Redesigning a minibinder for a Photobacterium acetyltransferase

The target is a putative acetyltransferase from Photobacterium.

Target sequence: MITIKPAQSIDQNAIAQLHATSWQAVYAGLLDEQYLSKGVFSERGTIWQHRFSQPSANQRIFVASEQKKLLGFICIYLDQSDAQGTLIENLHVDTGTKGKGVGKALLQHAARVIQAEASHNGAYLEVLSQNVSAQRFYDYFGGNPVLSQQWQAPEGSLVDELVYQWEQIATILER

Starting minibinder: MVEDKSLEELEALYEEQRKKMPPALFEDMTKEERAYYIAVKKAYLDKKYGDFEGLEDPYERSR

Modelled complex:
């Protein structure tokens, strides 16, 4: 049985590891190979240490687990943008759990939290322009690409991304 | 009408729309263009995936 709960400090290292491993796969060929092979783990570890030790008031992190194994996580920042609402900063699912609907469960959980706690009804995220699978997933939940931009990765590379937006996160729950 | 199109027709329209996104921003569309864009996307994904079955979970974001 998959459970979704607020992340605790004990989850920090598992989240950092999953995040870094996900980036190794996603950014292969896009980011510096030395960074992806090794540096990404230290760099993501530092990011997650900060997020757990000094969380902002609008930060919310949830984990999906089965039998104490981390299956995925989502990190959001409530009302981060006056124009677009809550930022969905990260949504990552372990590749070994395909077909279990972990990404859907995490996204819909976040949508319920946004409805309960945020002032703004909307949400947004950034997704790689070349990540067709993720874009299809967000399209399914009613998101729309509203902006093209470049993101400078931690090691300095420029990466093309789309900003996906939900004007009302209730749309996510209607699927 | 979008409702009358086959899965193959909807897939072609959806993929054409997706390929145009990096320079053709949603915010630059007219109200009618946005409505059509959304309608194609919803019709395709409803017909292809039904109640989510077969749709892969994302395992990455740019950040």

Nothing here has been tested at the bench, so every structure and every effect on binding is a model's prediction.

The first round makes the replacements K41D + D57T, and the design ranks far worse, with no reliable placement on the target. Binder K41 normally forms a salt bridge with target D139 and hydrogen bonds to G143 and N144, so an aspartate there would probably be repelled. Binder D57 accepts hydrogen bonds from the target backbone at V102 and G103, a job suited to a carboxylate. Either loss could be responsible, and the starting sequence remains the working design.

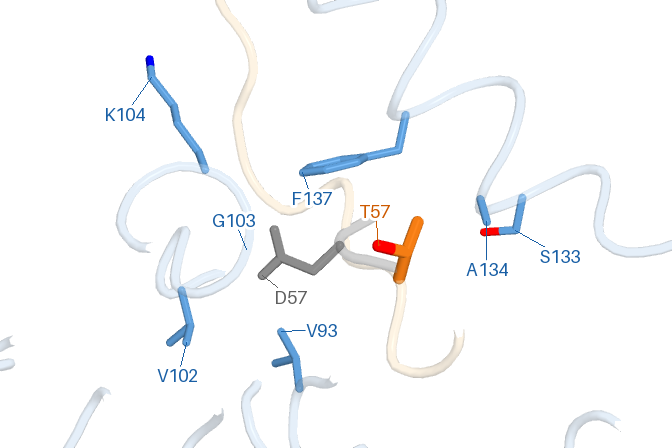
D57T near target V102, G103 and K104, with the old side chain gray, the new one orange and target residues blue. Dashes in these pictures mark polar contacts in a single prediction; the description keeps to bonds found in a majority of the models.

With E15Y + L55E, the modelled interface deteriorates. Binder position 15 trades its salt bridge with target R136 for a hydrogen bond. Binder L55 lies against target R136, F137 and Y140, whereas the glutamate leaves that patch and only grazes K98 and G99. A charged side chain is probably a poor match for those aromatic rings.

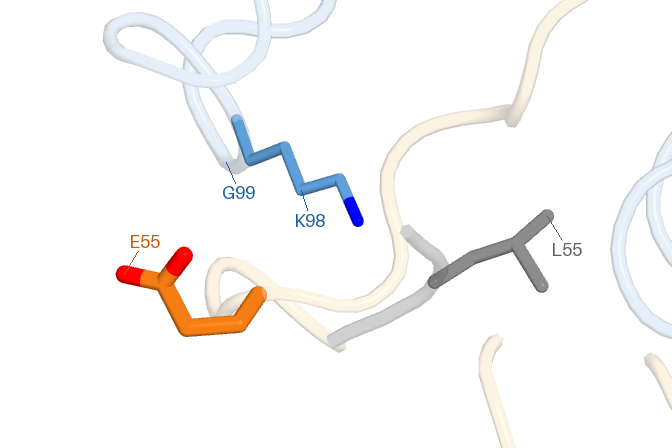
L55E with target K98 and G99, the old binder overlaid on the new pose.

Round three tries Y37F + K42L, which is predicted to weaken binding. Both sit in the binder's third helix. Y37 rests on target P145, but phenylalanine only brushes it. Leucine at 42 removes a positive charge from beside target R175 and makes little contact of its own. That relief might be expected to help, yet the pair is dropped.

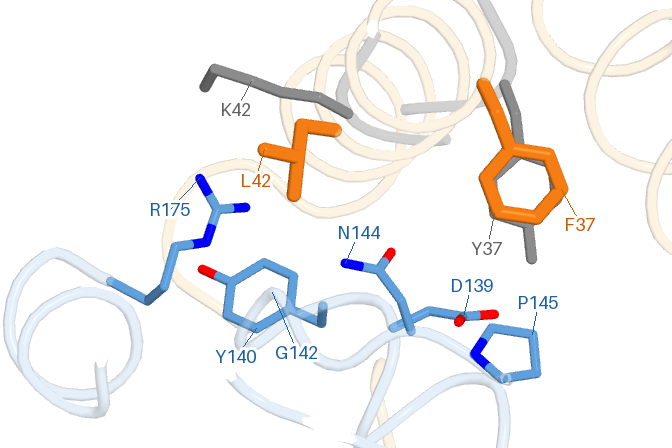
K42L and Y37F near target D139, Y140, P145 and R175.

Y14N + L25V + Y59I ranks far worse, and the model cannot settle on a complex. Binder Y14 had hydrogen-bonded to target D139, L25 had touched target L147 and S148, and Y59 had lain against target V26 and T95. Smaller side chains may weaken these separate footholds all at once.

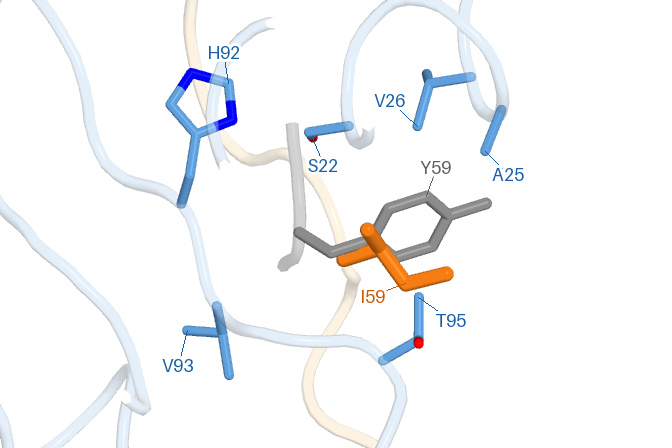
Y59I among target S22, V26, H92 and T95.

Next comes L45Q + R61F + R63L, and predicted binding weakens. Binder F61 reaches well beyond the arginine's contact with target L91, meeting V93, F137 and Y138 and adding backbone hydrogen bonds. But L63 gives up the terminal arginine's salt bridges to target E126 and E161, and Q45 loses the leucine's contact with target R136. Those losses may outweigh the extra nonpolar contact.

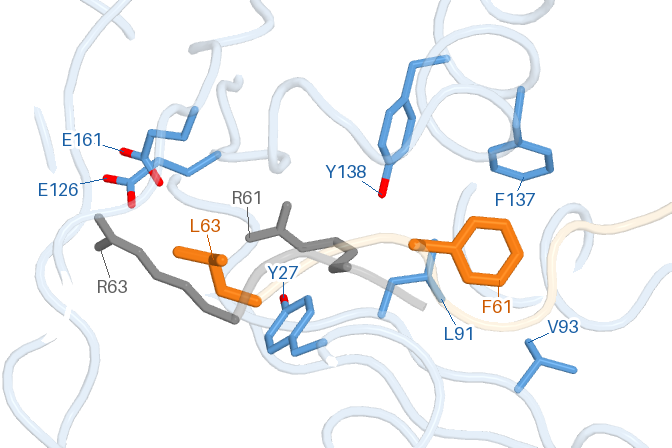
R61F and R63L with target L91, E126, F137 and E161, the old binder overlaid on the new pose.

Round six brings F26Y + E27K + R61G, and the modelled interface improves. In the binder's second helix, Y26 keeps the phenylalanine's contacts with target N144 and V146, while K27 has less contact with V146 than the glutamate did. In the tail, G61 makes backbone hydrogen bonds to target L91 and Y138, and its neighbors add others to target N131 and H92. Phenylalanine made the same bonds at 61, so they do not require glycine, which may simply fit them with less crowding. All three replacements enter the working design.

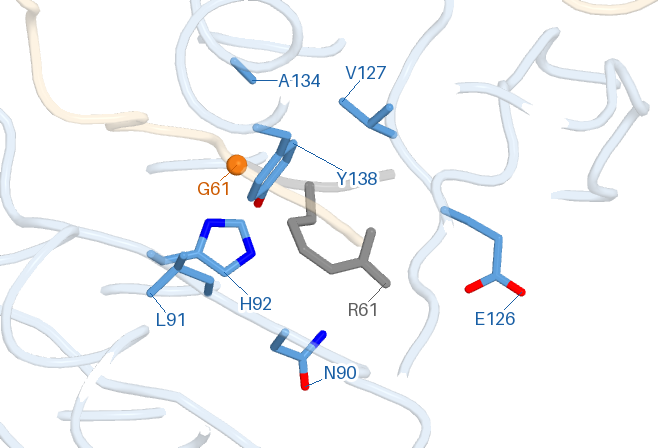
R61G beside target L91, H92 and Y138.

R18Y + P23L + L55K is predicted to weaken binding sharply. Binder Y18 keeps the contact with target V132 and adds Q135. However, L23 loses the proline's seat on target P145 and L162, and K55 abandons target R136, F137 and Y140, much as glutamate did. Giving up both nonpolar contacts is a plausible cause.

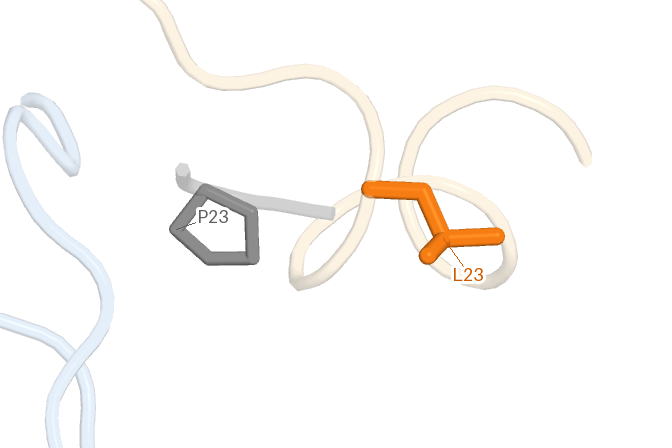
P23L with the old binder overlaid on the new pose and no target residue near enough to draw.

The modelled interface deteriorates badly with L45K + Y59V. Binder L45 covers target R136, D139 and Y140, while lysine keeps only Y140 of these and brings its charge close to target R175. Binder V59 retains the tyrosine's backbone bond to target V93 and adds bonds to S22 and H92, but no longer nestles against V93 or K98. Repulsion at 45 is a reasonable suspect, though the smaller side chain at 59 may share the blame.

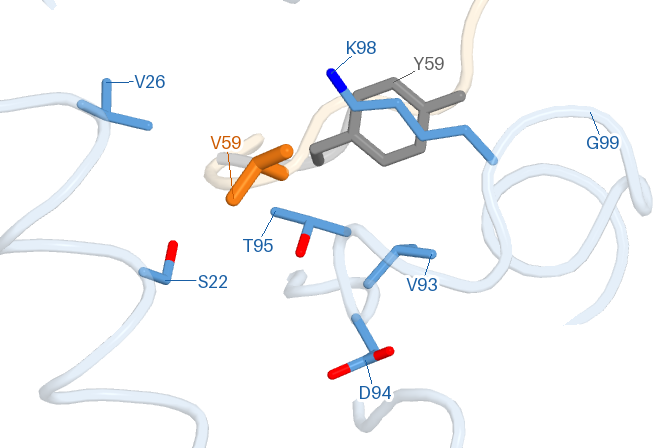
Y59V near target S22, V26, V93 and T95.

In round nine, Y49N + D57N ranks worse. Binder N49 makes none of the tyrosine's contacts with target R136 and Y140. Binder N57, though nearly the same shape as aspartate, loses the hydrogen bonds to the target's V102 and G103 backbone. This suggests that the negative charge matters in that loop.

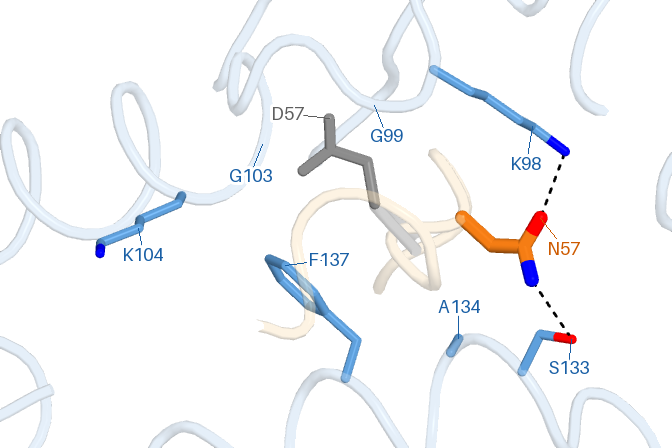
D57N near target K98, G103, K104 and S133.

K20E + F52G + E60S is predicted to strengthen binding. Binder position 20 has no lasting target contact in either form. G52 gives up the phenylalanine's contacts with target K104, F137, Y140 and F141, keeping just a backbone bond to Y140. The small S60 preserves the glutamate's interactions with target V26 and N131 and also meets S22. The contacts do not readily explain the gain, but the ring at 52 appears dispensable. This becomes the working design.

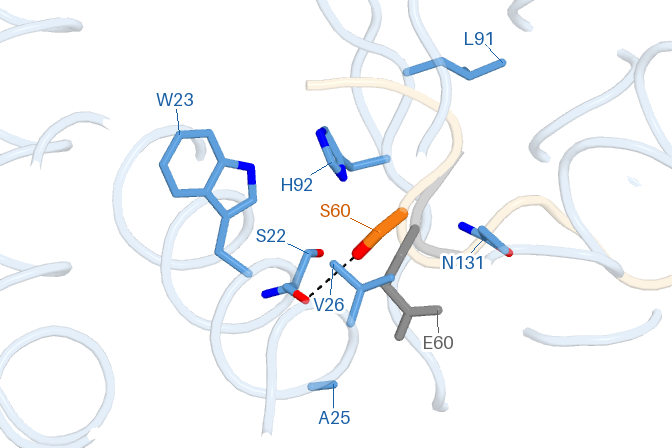
E60S beside target S22, V26 and N131.

Y37I + S60D + R63Y follows, and the design ranks worse. Binder position 37 loses its faint contact with target N144 and P145, and D60 no longer meets target S22. Binder Y63 spreads across target Y27, L128 and W151, but exchanges the salt bridge to E161 for a hydrogen bond and loses backbone bonds to H19 and H92. A bulky ring may disturb the way the tail sits.

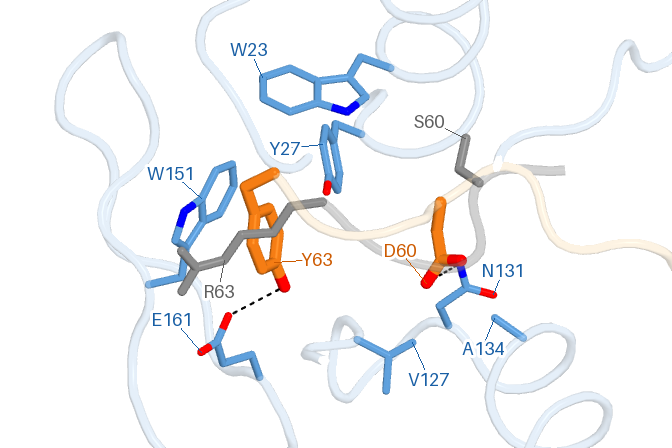
R63Y and S60D with target Y27, N131, W151 and E161.

With E16K + G50P, the design ranks better. Binder position 16 stays clear of the target, and proline at 50 removes the glycine's backbone bond to target Y140. Contacts are also lost between binder Y49 and target Y140, and between binder P23 and target S148, so the interface offers no explanation. Proline might stiffen the loop after the third helix, but that is a guess. Both replacements are carried forward.

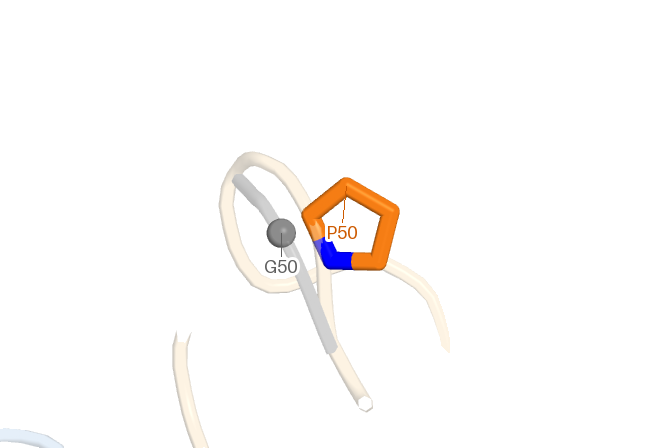
G50P, with no target residue within drawing range.

Round thirteen, D46S + D51N + R63T, leaves predicted binding about the same. Binder S46 hydrogen-bonds to target R175 in place of a salt bridge, and position 51 stays at the fringe. Binder T63 still touches target W151 and hydrogen-bonds to E161, though it loses the arginine's backbone bonds. Neither salt bridge looks essential in this combination, and the working design stays as it is.

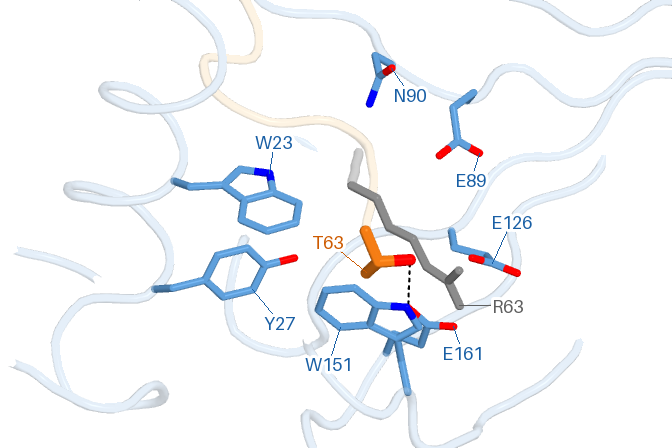
R63T near target E126, W151 and E161.

The modelled interface deteriorates after L45I + S62I. Binder I45 touches the same target residues as leucine. Binder I62 makes broad contact with the target's strands, from I88 to L91 and L125 to V127, but cannot make the serine's side-chain hydrogen bonds to the E89 and L91 backbone. Burying those polar groups without a partner may cost more than the added contact returns.

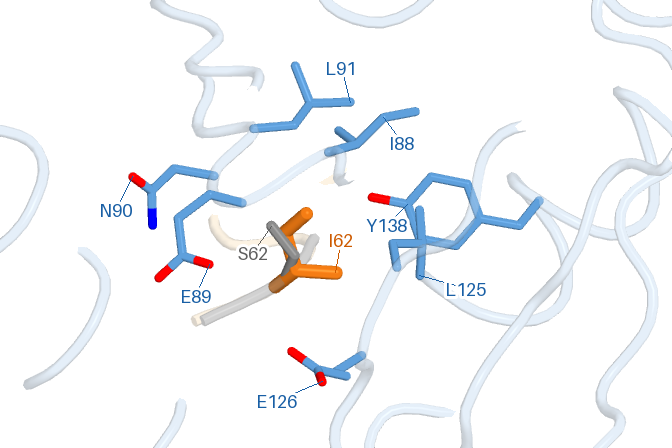
S62I among target I88, E89, L91 and E126.

K42D + L55F ranks far worse. Binder D42 turns a like-charge encounter with target R175 into a salt bridge, and F55 touches target F137 and Y140 just as leucine does. Both look reasonable, so the local contacts do not explain the drop. Binder L45 and Y49 do lose touch with target R136, which hints at a wider shift.

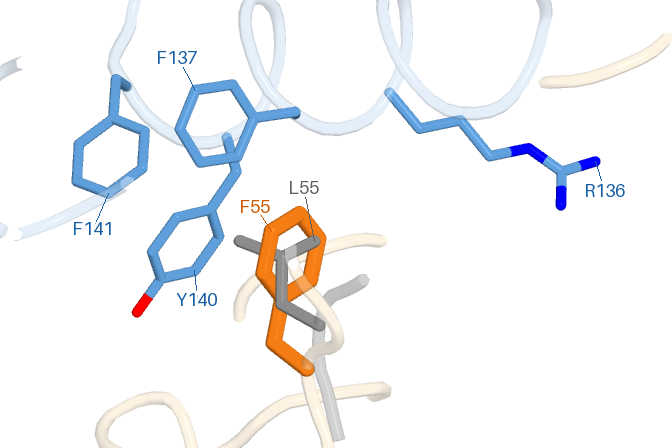
L55F with target R136, F137, Y140 and F141.

Predicted binding weakens greatly with K41N + L55W + P58N. Binder N41 only skims target D139, losing the lysine's salt bridge and its bonds to G143 and N144. Binder N58 leaves the proline's nonpolar niche at target L91, A134 and F137 for T95. Binder W55 keeps the leucine's contacts and adds target R136, which apparently cannot make up for the other changes.

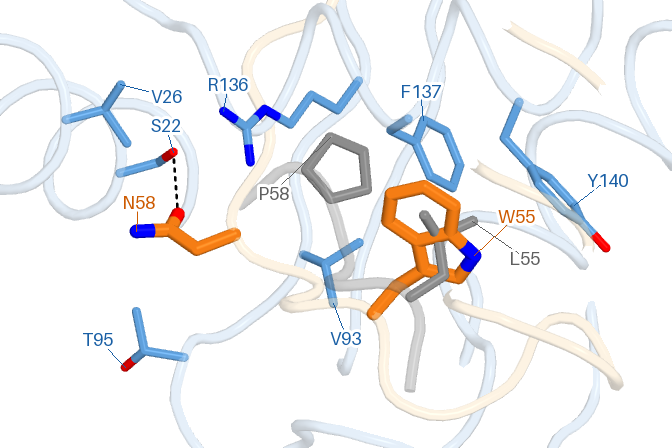
P58N and L55W near target T95, R136, F137 and Y140.

Y14N + L45K ranks far worse, leaving no trustworthy model of the complex. Binder Y14 and L45 both lean on target D139, with L45 also covering R136 and Y140. Replacing both probably undermines the binder's hold on this target helix, so the pair is discarded.

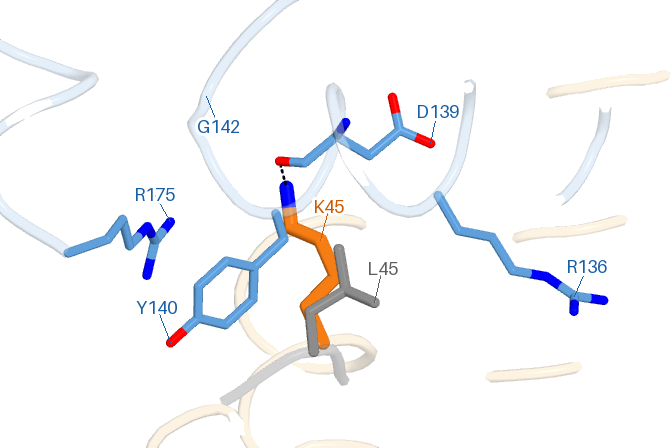
L45K near target R136, D139, Y140 and R175.

The best design overall is the one from round twelve, carrying E16K + K20E + F26Y + E27K + G50P + F52G + E60S + R61G. It ranks far better than the start, and its interface is predicted with confidence.

Final minibinder: MVEDKSLEELEALYEKQRKEMPPALYKDMTKEERAYYIAVKKAYLDKKYPDGEGLEDPYSGSR

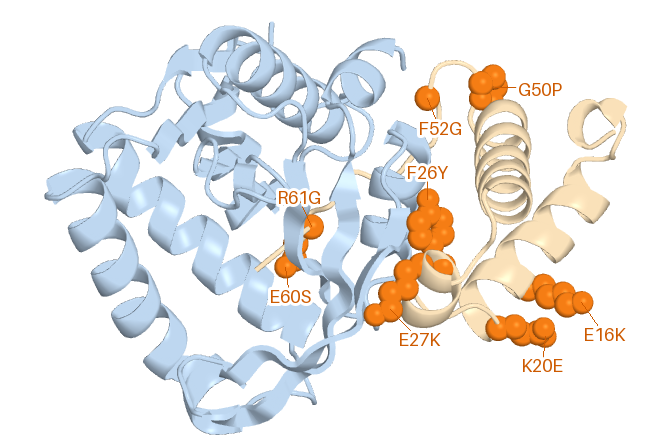
The whole final complex, with the target pale blue, the binder pale orange and side chains that differ from the start as orange spheres.

Because replacements always came in groups, what this target wants has to be inferred from patterns. Along the target helix from R136 to Y140, the predictions favor a binder with tyrosine at 14 and lysine at 41 to hold D139, tyrosine at 49, and leucines at 45 and 55. Every round that changed either leucine ranked worse, whether the newcomer was charged, polar or another hydrophobe. Nearby, binder P23 and Y26 supply ring-shaped side chains to cover the target strand around P145 and V146.

In the binder's tail, the predictions favor aspartate at 57 to meet the target backbone at G103, proline at 58 for the nonpolar niche, and tyrosine at 59. Small residues follow, S60, G61 and S62, with hydrogen bonds to target E89, L91, Y138 and N131. Position 63 appears to suit a polar side chain that can reach target E161, either arginine or threonine.

The predictions argue against shortening binder K41, neutralizing D57, putting charges at 45 or 55, and filling positions 61 to 63 with bulky hydrophobes. Added contact or a new salt bridge is no guarantee of a better rank here, and the favored design relies on a slim, well hydrogen-bonded tail.